Designing a minibinder against a winged helix-turn-helix protein

The target was a winged helix-turn-helix domain-containing protein from Negativibacillus, possibly represented here by a single domain. Its site combined a helical surface with neighbouring strands and loops, and the binder was a miniprotein of 94 residues.

Target sequence: MEQQPLSYRMQVKICRGDKFFGPGVAQLLLLIDQYHSLQKATEQMHIAYSKAWRILREAERNIGVEIIRKKVGGAGGGGSELTDEGRDYLQRYLAFEKEVRQEADRLFAKYFLEVPDPQAHQDET

Starting binder sequence: SEEELENELLDKFDAVLVAALKKYLYDGMSKEEAEKEAREEFAKTSKEIAEKGLDKEVIQFIKNDRINLFVSVVEKYKDDPEGLKEYIENYQKN

Here is the predicted structure of the unmutated complex.
């Protein structure tokens, strides 16, 4: 019999008092960048368009610049794209989250995997 | 406020979308007729909200997404009225 390995869960969210930019906003922007459409991004995430709009507007208010804009002259007569400012903020968030997660993985191993796991001996019987 | 007008626009556009899809499903309209009526209703709602002071660029952004969704859904379900009915019902639950 095998028990599940010890693990941890973490989310990194940028706040101004309340959170305004975390994994959900990052995923939404990545999908907009991929599909060139806010509507298609919301379909992939299974969220309502109005929810995504409010999330993006909240992020824009807290960052202080627009992060998406209407795509001009695109195939199919419209769509969305990231602004340069939106892409920059997204890339900063992804880099920050990646580095924090790498250090968290190292610390988790140090404090919980290099020390005897209380559950490890229960499976010997 | 700007946020309140945006929320009003989003709510009204959802109602326009659902009503237009129901007309297409139940009223025997061609795809072209249904799209024309939907565009007219979105434009009417857009004018109402613009008169209240919401930025016309924001209105146009959201309107285009709503029109494109209508067109896409009608095309996806053109030979599947039960699928369209289910789509509308699920949309209204959100």
């Amino acid at each position: 019999m095998e028990q599940q390995p010890l693990s941890y869960r973490m989310q990194v969210k940028i706040c101004r008092g309340d959170k305004f930019f975390g994994p959900g906003v990052a995923q939404l922007l990545l999908l907009i960048d991929q599909y060139h459409s806010l509507q298609k991004a919301t379909e992939q995430m299974h969220i309502a368009y109005s929810k995504a709009w409010r999330i993006l507007r909240e992020a824009e208010r807290n960052i202080g610049v627009e992060i998406i804009r209407k795509k001009v002259g695109g195939a199919g007569g419209g769509g969305s794209e990231l602004t340069d400012e939106g892409r920059d903020y997204l890339q900063r968030y992804l880099a920050f989250e990646k580095e924090v997660r790498q250090e968290a993985d190292r610390l988790f191993a140090k404090y919980f995997l290099e020390v005897p796991d209380p559950q490890a001996h229960q499976d010997e019987t | 406020s700007e946020e309140e007008l945006e929320n009003e626009l989003l709510d009204k556009f959802d109602a326009v979308l659902v009503a237009a899809l129901k007309k297409y499903l139940y009223d025997g309209m061609s795809k072209e007729e249904a799209e024309k009526e939907a565009r007219e209703e979105f434009a009417k709602t857009s004018k109402e909200i613009a008169e209240k002071g919401l930025d016309k660029e924001v209105i146009q952004f959201i309107k285009n997404d709503r029109i494109n969704l209508f067109v896409s859904v009608v095309e996806k379900y053109k030979d599947d009225p039960e699928g369209l009915k289910e789509y509308i019902e699920n949309y209204q639950k959100n």

The site's helices presented the aromatic Tyr49 and Trp53, the polar Gln39 and Ser50, the acidic Glu43 and the basic Arg54, Arg57 and Arg61, while Lys70, Lys71, Gly79 and Ser80 lay in strands. The binder met this surface with helices 1 and 3. All structures and outcomes here are unverified computational predictions, not measurements.

Each candidate carried two swaps in the binder and was compared with the baseline, the best design up to that point.

The first candidate, p.Glu3Tyr with p.Arg66Asp, was predicted to be strongly affinity-reducing. Glu3 in helix 1 had only grazed target Arg61, but Arg66 in helix 3 had hydrogen-bonded to target Gln39 and lain against Tyr49. A short, acidic aspartate may have covered that ring poorly, although no reliable pose emerged to show it.

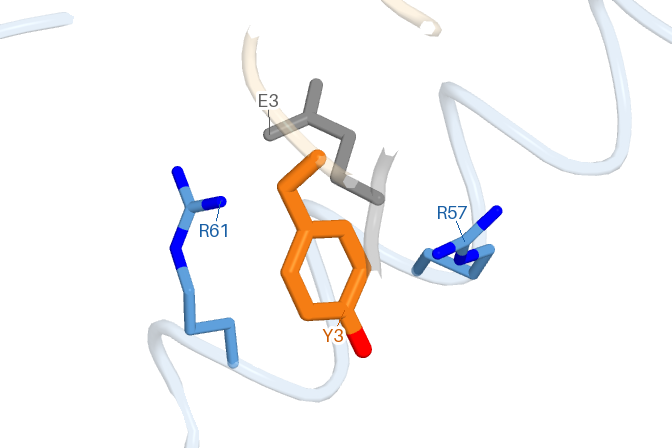
The p.Glu3Tyr swap near target Arg57 and Arg61, with the old side chain gray, the new one orange and target residues blue. Only one of the repeated predictions is pictured each time, with dashes for its possible hydrogen bonds; the text goes by what most predictions agree on, which may be fewer bonds.

If p.Glu2Asp and p.Asp65Trp were made, binding was likely to be far poorer. Glu2 in helix 1 had formed a salt bridge with target Arg57, and Asp65 in helix 3 had touched and hydrogen-bonded to target Tyr49. The complex could not be modelled confidently; shorter reach at position 2 and crowding at 65 were both plausible causes.

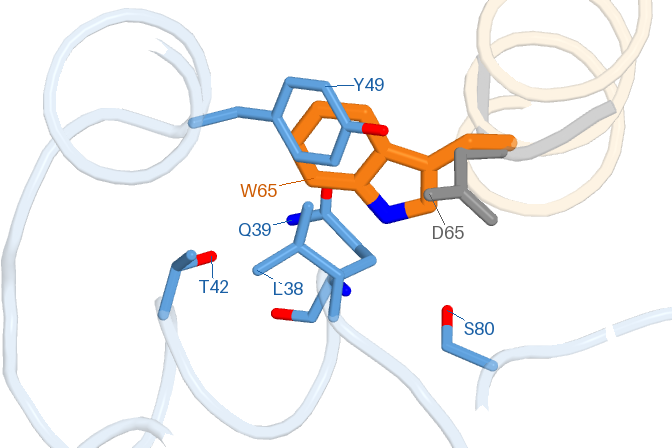
The p.Asp65Trp swap, laid onto the baseline pose, near target Leu38, Gln39 and Tyr49.

Combining p.Glu2Lys with p.Ile62Leu seemed to hurt predicted binding badly. Lysine put a positive charge where Glu2 had paired with target Arg57, while leucine moved the branch point of a helix 3 side chain that had nestled against target Tyr49 and Trp53. With no credible pose, repulsion could not be distinguished from poor fit.

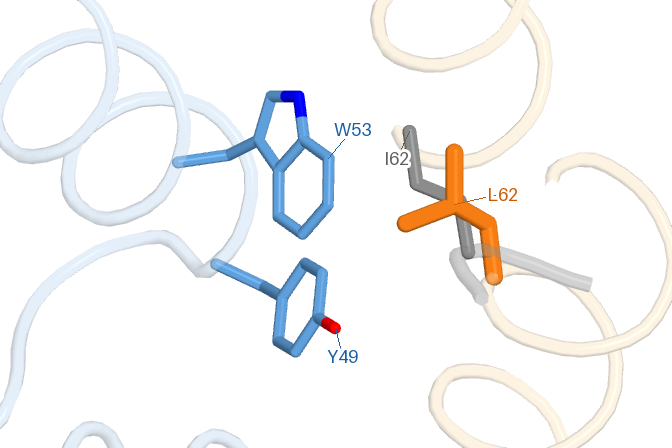
The p.Ile62Leu swap beside target Tyr49 and Trp53.

The pair p.Phe61Leu and p.Asn68Tyr, both in helix 3, could be called a heavy loser for predicted binding. Phe61 had rested against target Trp53, Lys70 and Ser80, whereas Asn68 had no steady partner. The binder's placement became uncertain, perhaps because leucine lacked the broad ring that had spanned the target's helix and strands.

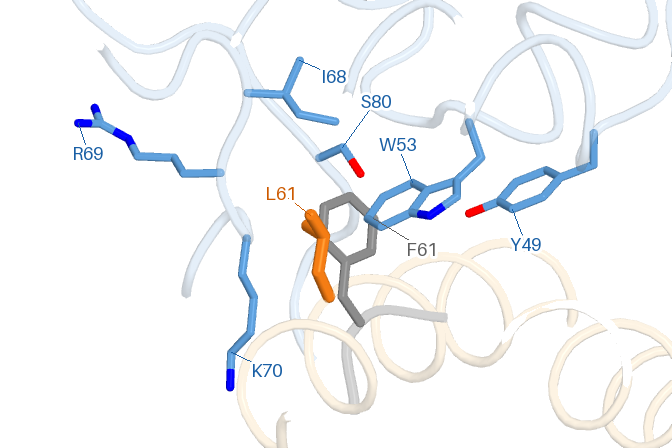
The p.Phe61Leu swap among target Trp53, Lys70 and Ser80.

The helix 1 swaps p.Glu6Phe and p.Asn7Glu were together predicted to be strongly affinity-reducing. Glu6 had lain against target Trp53, hydrogen-bonded to it and formed a salt bridge with Arg57; Asn7 had merely brushed target Arg54. No dependable pose remained, and phenylalanine could have supplied neither of the glutamate's polar bonds.

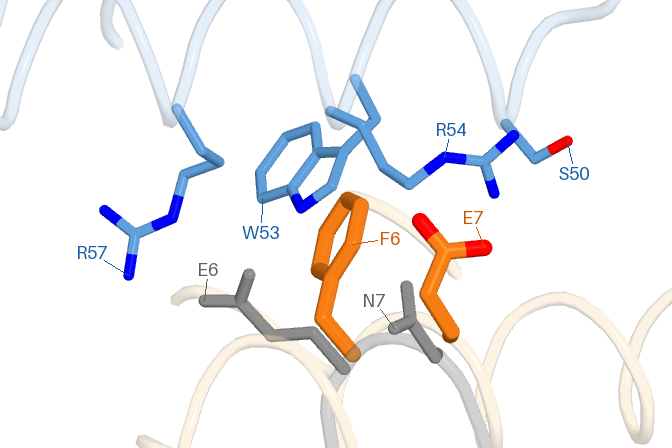
The p.Glu6Phe and p.Asn7Glu swaps, laid onto the baseline pose, near target Trp53, Arg54 and Arg57.

With p.Glu6Trp and p.Leu69Asn, binding was likely to be poorer. Trp6 leaned on target Trp53 and Arg57 without the former hydrogen bond or salt bridge, and Asn69 in helix 3 touched target Gln39 as leucine had. Binder Leu10 also lost contact with target Tyr49, and binder Val58 with Trp53. Added bulk apparently did not replace the polar bonds.

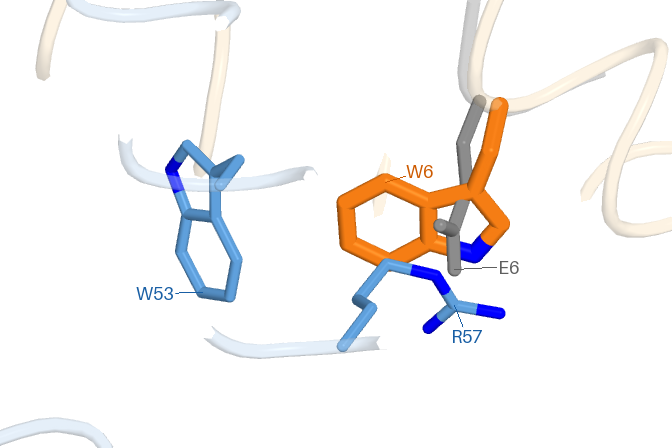
The p.Glu6Trp swap beside target Trp53 and Arg57.

Making p.Leu10Glu alongside p.Phe61Pro seemed to damage predicted binding severely. Leu10 in helix 1 had covered target Tyr49, Ser50 and Trp53, and Phe61 had also met Trp53. The model found no convincing arrangement, possibly because one swap put charge against aromatic rings and the other exchanged an aromatic ring for a helix-disrupting proline.

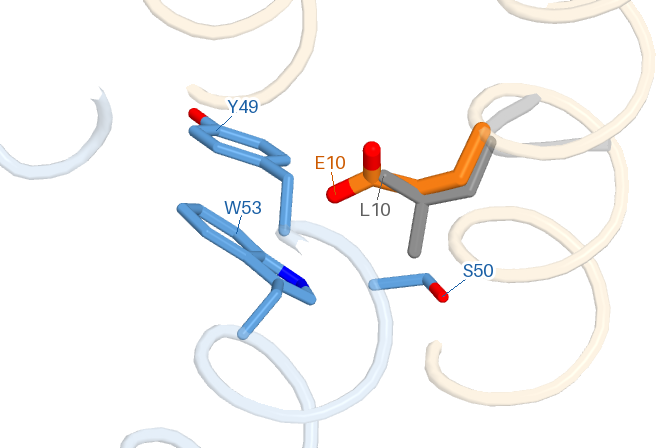
The p.Leu10Glu swap, laid onto the baseline pose, near target Tyr49, Ser50 and Trp53.

The candidate with p.Glu6Arg and p.Phe61Ile ranked as a heavy loser for predicted binding. Arginine reversed the charge that had paired with target Arg57, and isoleucine removed the flat surface that had met target Trp53 and Lys70. Either could have explained the absence of a trustworthy pose, and the starting design remained the baseline.

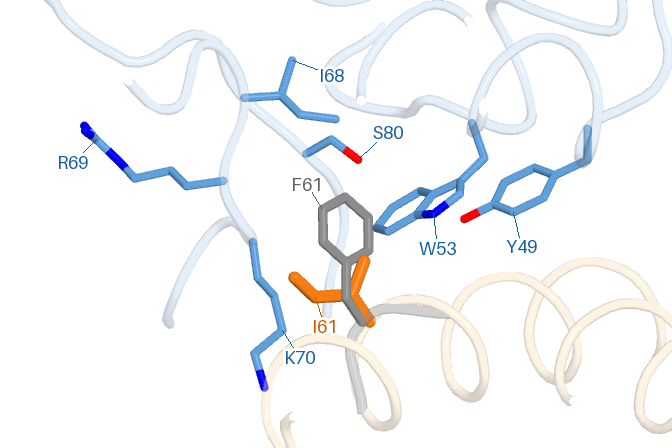
The p.Phe61Ile swap, laid onto the baseline pose, among target Trp53, Lys70 and Ser80.

Together, p.Phe61Tyr and p.Leu69Ser were predicted to be strongly affinity-enhancing. Tyr61 kept the ring against target Trp53 and Lys70, reached Lys71 and hydrogen-bonded to Ser80. Where Leu69 had pressed on target Gln39, serine only skimmed Gln39 and Glu43, and binder Asn7 settled against target Arg54. The new hydrogen bond or a smaller residue facing polar neighbours might have helped, but neither was tested alone. Both swaps entered the baseline.

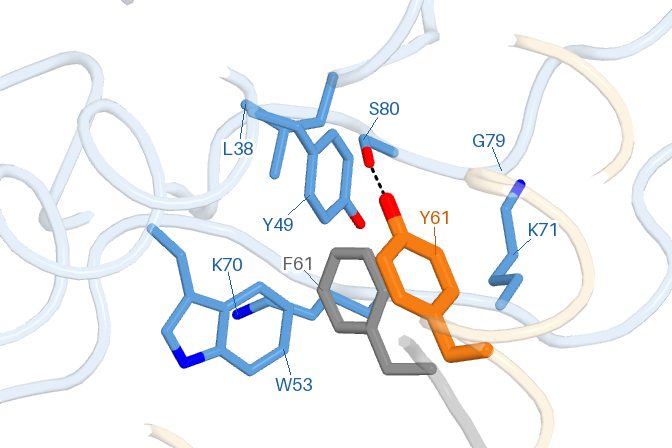
The p.Phe61Tyr swap among target Trp53, Lys70, Lys71 and Ser80.

If p.Tyr61Phe and p.Arg66Met were then made, binding was likely to be better. The restored Phe61 gave up the bond to target Ser80 but met Trp53, Lys70, Lys71 and Gly79, so the hydroxyl appeared dispensable. Met66 lay against target Tyr49, as did the baseline's arginine, which no longer bonded to Gln39; a flexible, nonpolar chain may have suited that ring better. Binder Leu10 gained contact with target Arg54 as Asn7 stopped resting on it, and binder Ile62 met target Tyr49. This became the baseline, with Ser69 retained.

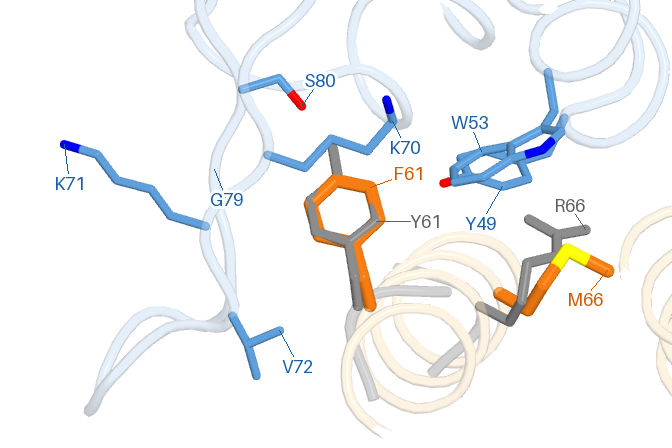
The p.Tyr61Phe and p.Arg66Met swaps near target Tyr49, Trp53, Lys70, Lys71 and Gly79.

Pairing p.Glu6Tyr with p.Lys76Arg seemed to hurt predicted binding. Tyr6 touched target Trp53 and Arg57 but made neither of the glutamate's polar bonds, while position 76 in helix 3 stayed marginal, near target His46. Binder Glu3 took over Glu2's salt bridge to Arg57, and binder Val58 and Gln60 parted from target Trp53 and Val72, respectively. An aromatic residue again looked a poor substitute at position 6.

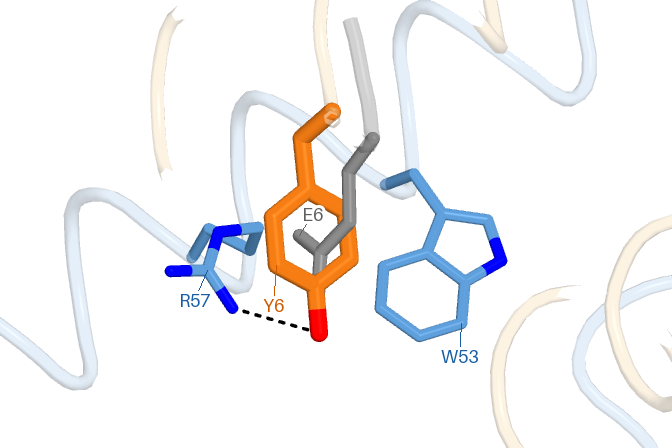
The p.Glu6Tyr swap beside target Trp53 and Arg57.

The combination of p.Glu6Asp and p.Tyr91Phe could be called a loser for predicted binding. Asp6 kept the salt bridge to target Arg57 but lost both the packing and the hydrogen bond with Trp53. In helix 4, Phe91 touched target Ala48 just as tyrosine had. This suggested that the length of Glu6 mattered as well as its charge.

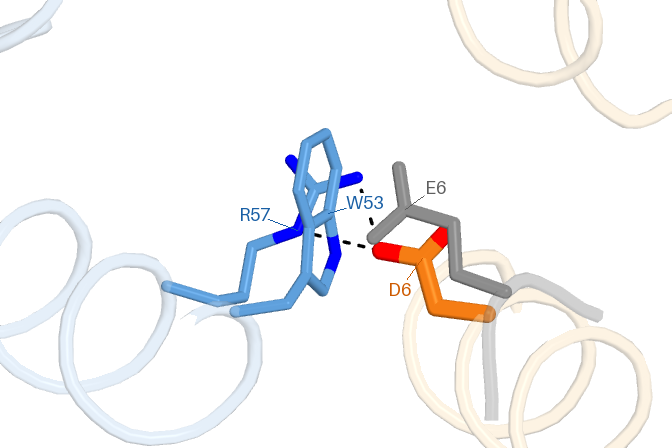
The p.Glu6Asp swap beside target Trp53 and Arg57.

The swaps p.Glu2Gln and p.Leu10Arg were jointly predicted to be strongly affinity-reducing. Neutral Gln2 lost the salt bridge to target Arg57, and Arg10 still met target Tyr49, Ser50 and Trp53 but no longer Arg54. The binder shifted, gaining contacts through Asn7, Phe13 and Asp14 while Glu6 lost both polar bonds. Extra positive charge was probably unwelcome so near the target's arginines.

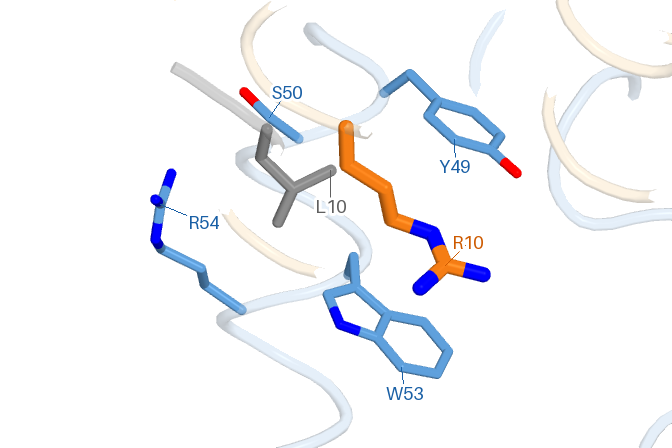
The p.Leu10Arg swap among target Tyr49, Ser50, Trp53 and Arg54.

With p.Asp65His and p.Ser69Lys, binding was likely to be far poorer. Asp65 had sat against target Gln39 and Tyr49, hydrogen-bonding to the latter, and Ser69 had only grazed Gln39. No pose could be assigned with confidence. Both replacements were larger and might have crowded helix 3 away from the target.

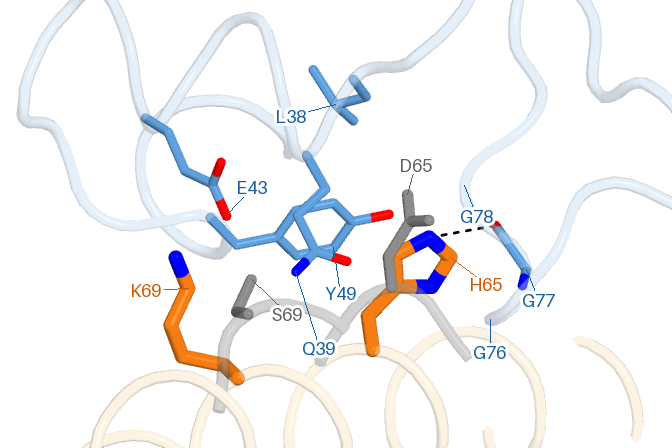
The p.Asp65His and p.Ser69Lys swaps near target Gln39, Glu43 and Tyr49.

Introducing p.Asn7Gln with p.Ile62Val seemed to hurt predicted binding. Gln7 touched and still hydrogen-bonded to target Arg54 but lacked asparagine's additional backbone bond, and the smaller Val62 still met target Tyr49 and Trp53. Helix 3 gained contacts, while binder Glu2 separated from target Arg57 and binder Leu10 from Arg54. These mixed changes did not clearly explain the result.

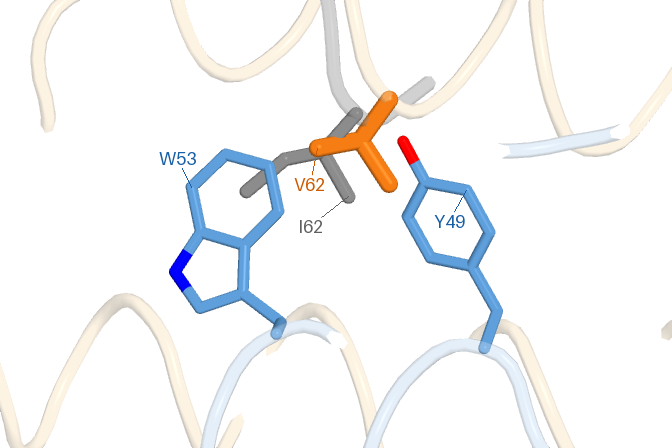
The p.Ile62Val swap beside target Tyr49 and Trp53.

The pair p.Glu3Asp and p.Leu10Glu ranked as a heavy loser for predicted binding. Asp3 lost the salt bridge that Glu3 now made with target Arg61. Glu10 stayed against target Tyr49, Ser50 and Trp53, and traded contact with Arg54 for a salt bridge to Arg57. The binder moved, however, and despite new bonds elsewhere, its Glu2 left Arg57 and its Glu6 left Trp53. Even a complementary charge at position 10 appeared to disturb the neighbouring interactions.

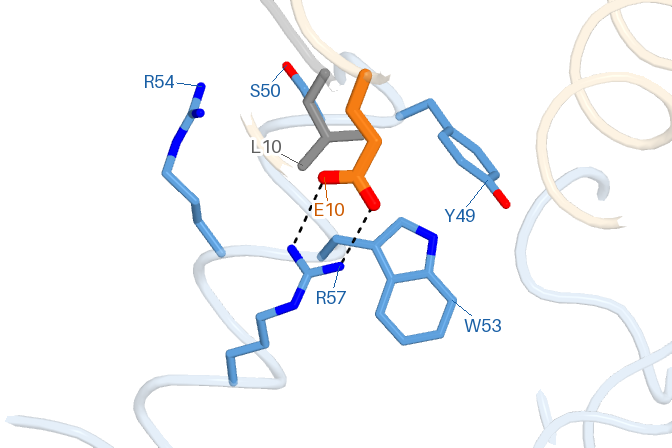
The p.Leu10Glu swap among target Tyr49, Trp53, Arg54 and Arg57.

Together, p.Glu6Ser and p.Glu57Pro were predicted to be affinity-reducing. Ser6 kept only a hydrogen bond to target Arg57 and no longer reached Trp53. Binder Glu3 and Asn7 engaged Arg57 as Glu2 released it, and binder Leu10 left target Arg54. Position 57 in helix 3 only brushed target Val72 before and after, though proline might have strained the helix.

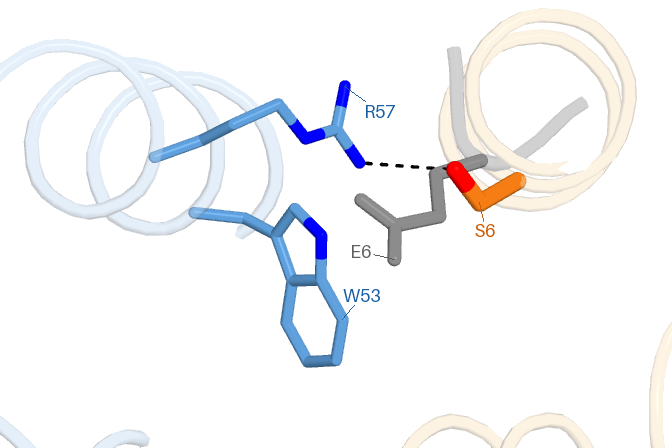
The p.Glu6Ser swap beside target Trp53 and Arg57.

The best design overall differed from the start by p.Arg66Met and p.Leu69Ser. It had a confidently modelled interface and was predicted to bind far better.

Final binder sequence: SEEELENELLDKFDAVLVAALKKYLYDGMSKEEAEKEAREEFAKTSKEIAEKGLDKEVIQFIKNDMINSFVSVVEKYKDDPEGLKEYIENYQKN

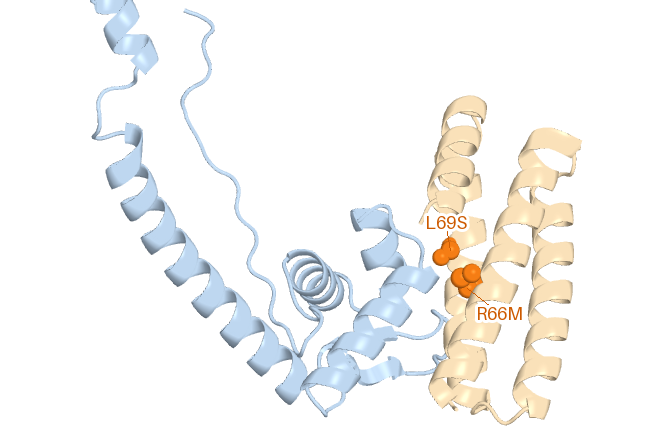
The whole final complex, with the target pale blue, the binder pale orange and side chains that differ from the start as orange spheres.

Because swaps always came in pairs, the preferences at individual positions remained inferences. The predictions favored covering target Tyr49 and Trp53 with nonpolar binder side chains: Leu10, Val58, Ile62 and Met66, together with an aromatic ring at 61 that extended to the target's strands. They also favored the compact Asp65, hydrogen-bonded to Tyr49, and a small residue at 69 near target Gln39.

Along helix 1, the predictions favored acidic and polar partners for the target's arginines: Glu2 for Arg57, Glu3 for Arg61, and Asn7 and Asp11 for Arg54. Glu6 appeared especially well matched, with the length and charge to engage Trp53 and Arg57 at once. The changes to avoid, on these predictions, were any of the tested replacements for Glu6, lost or reversed charge at 2, either charge at 10, a nonaromatic residue at 61 and added bulk at 65.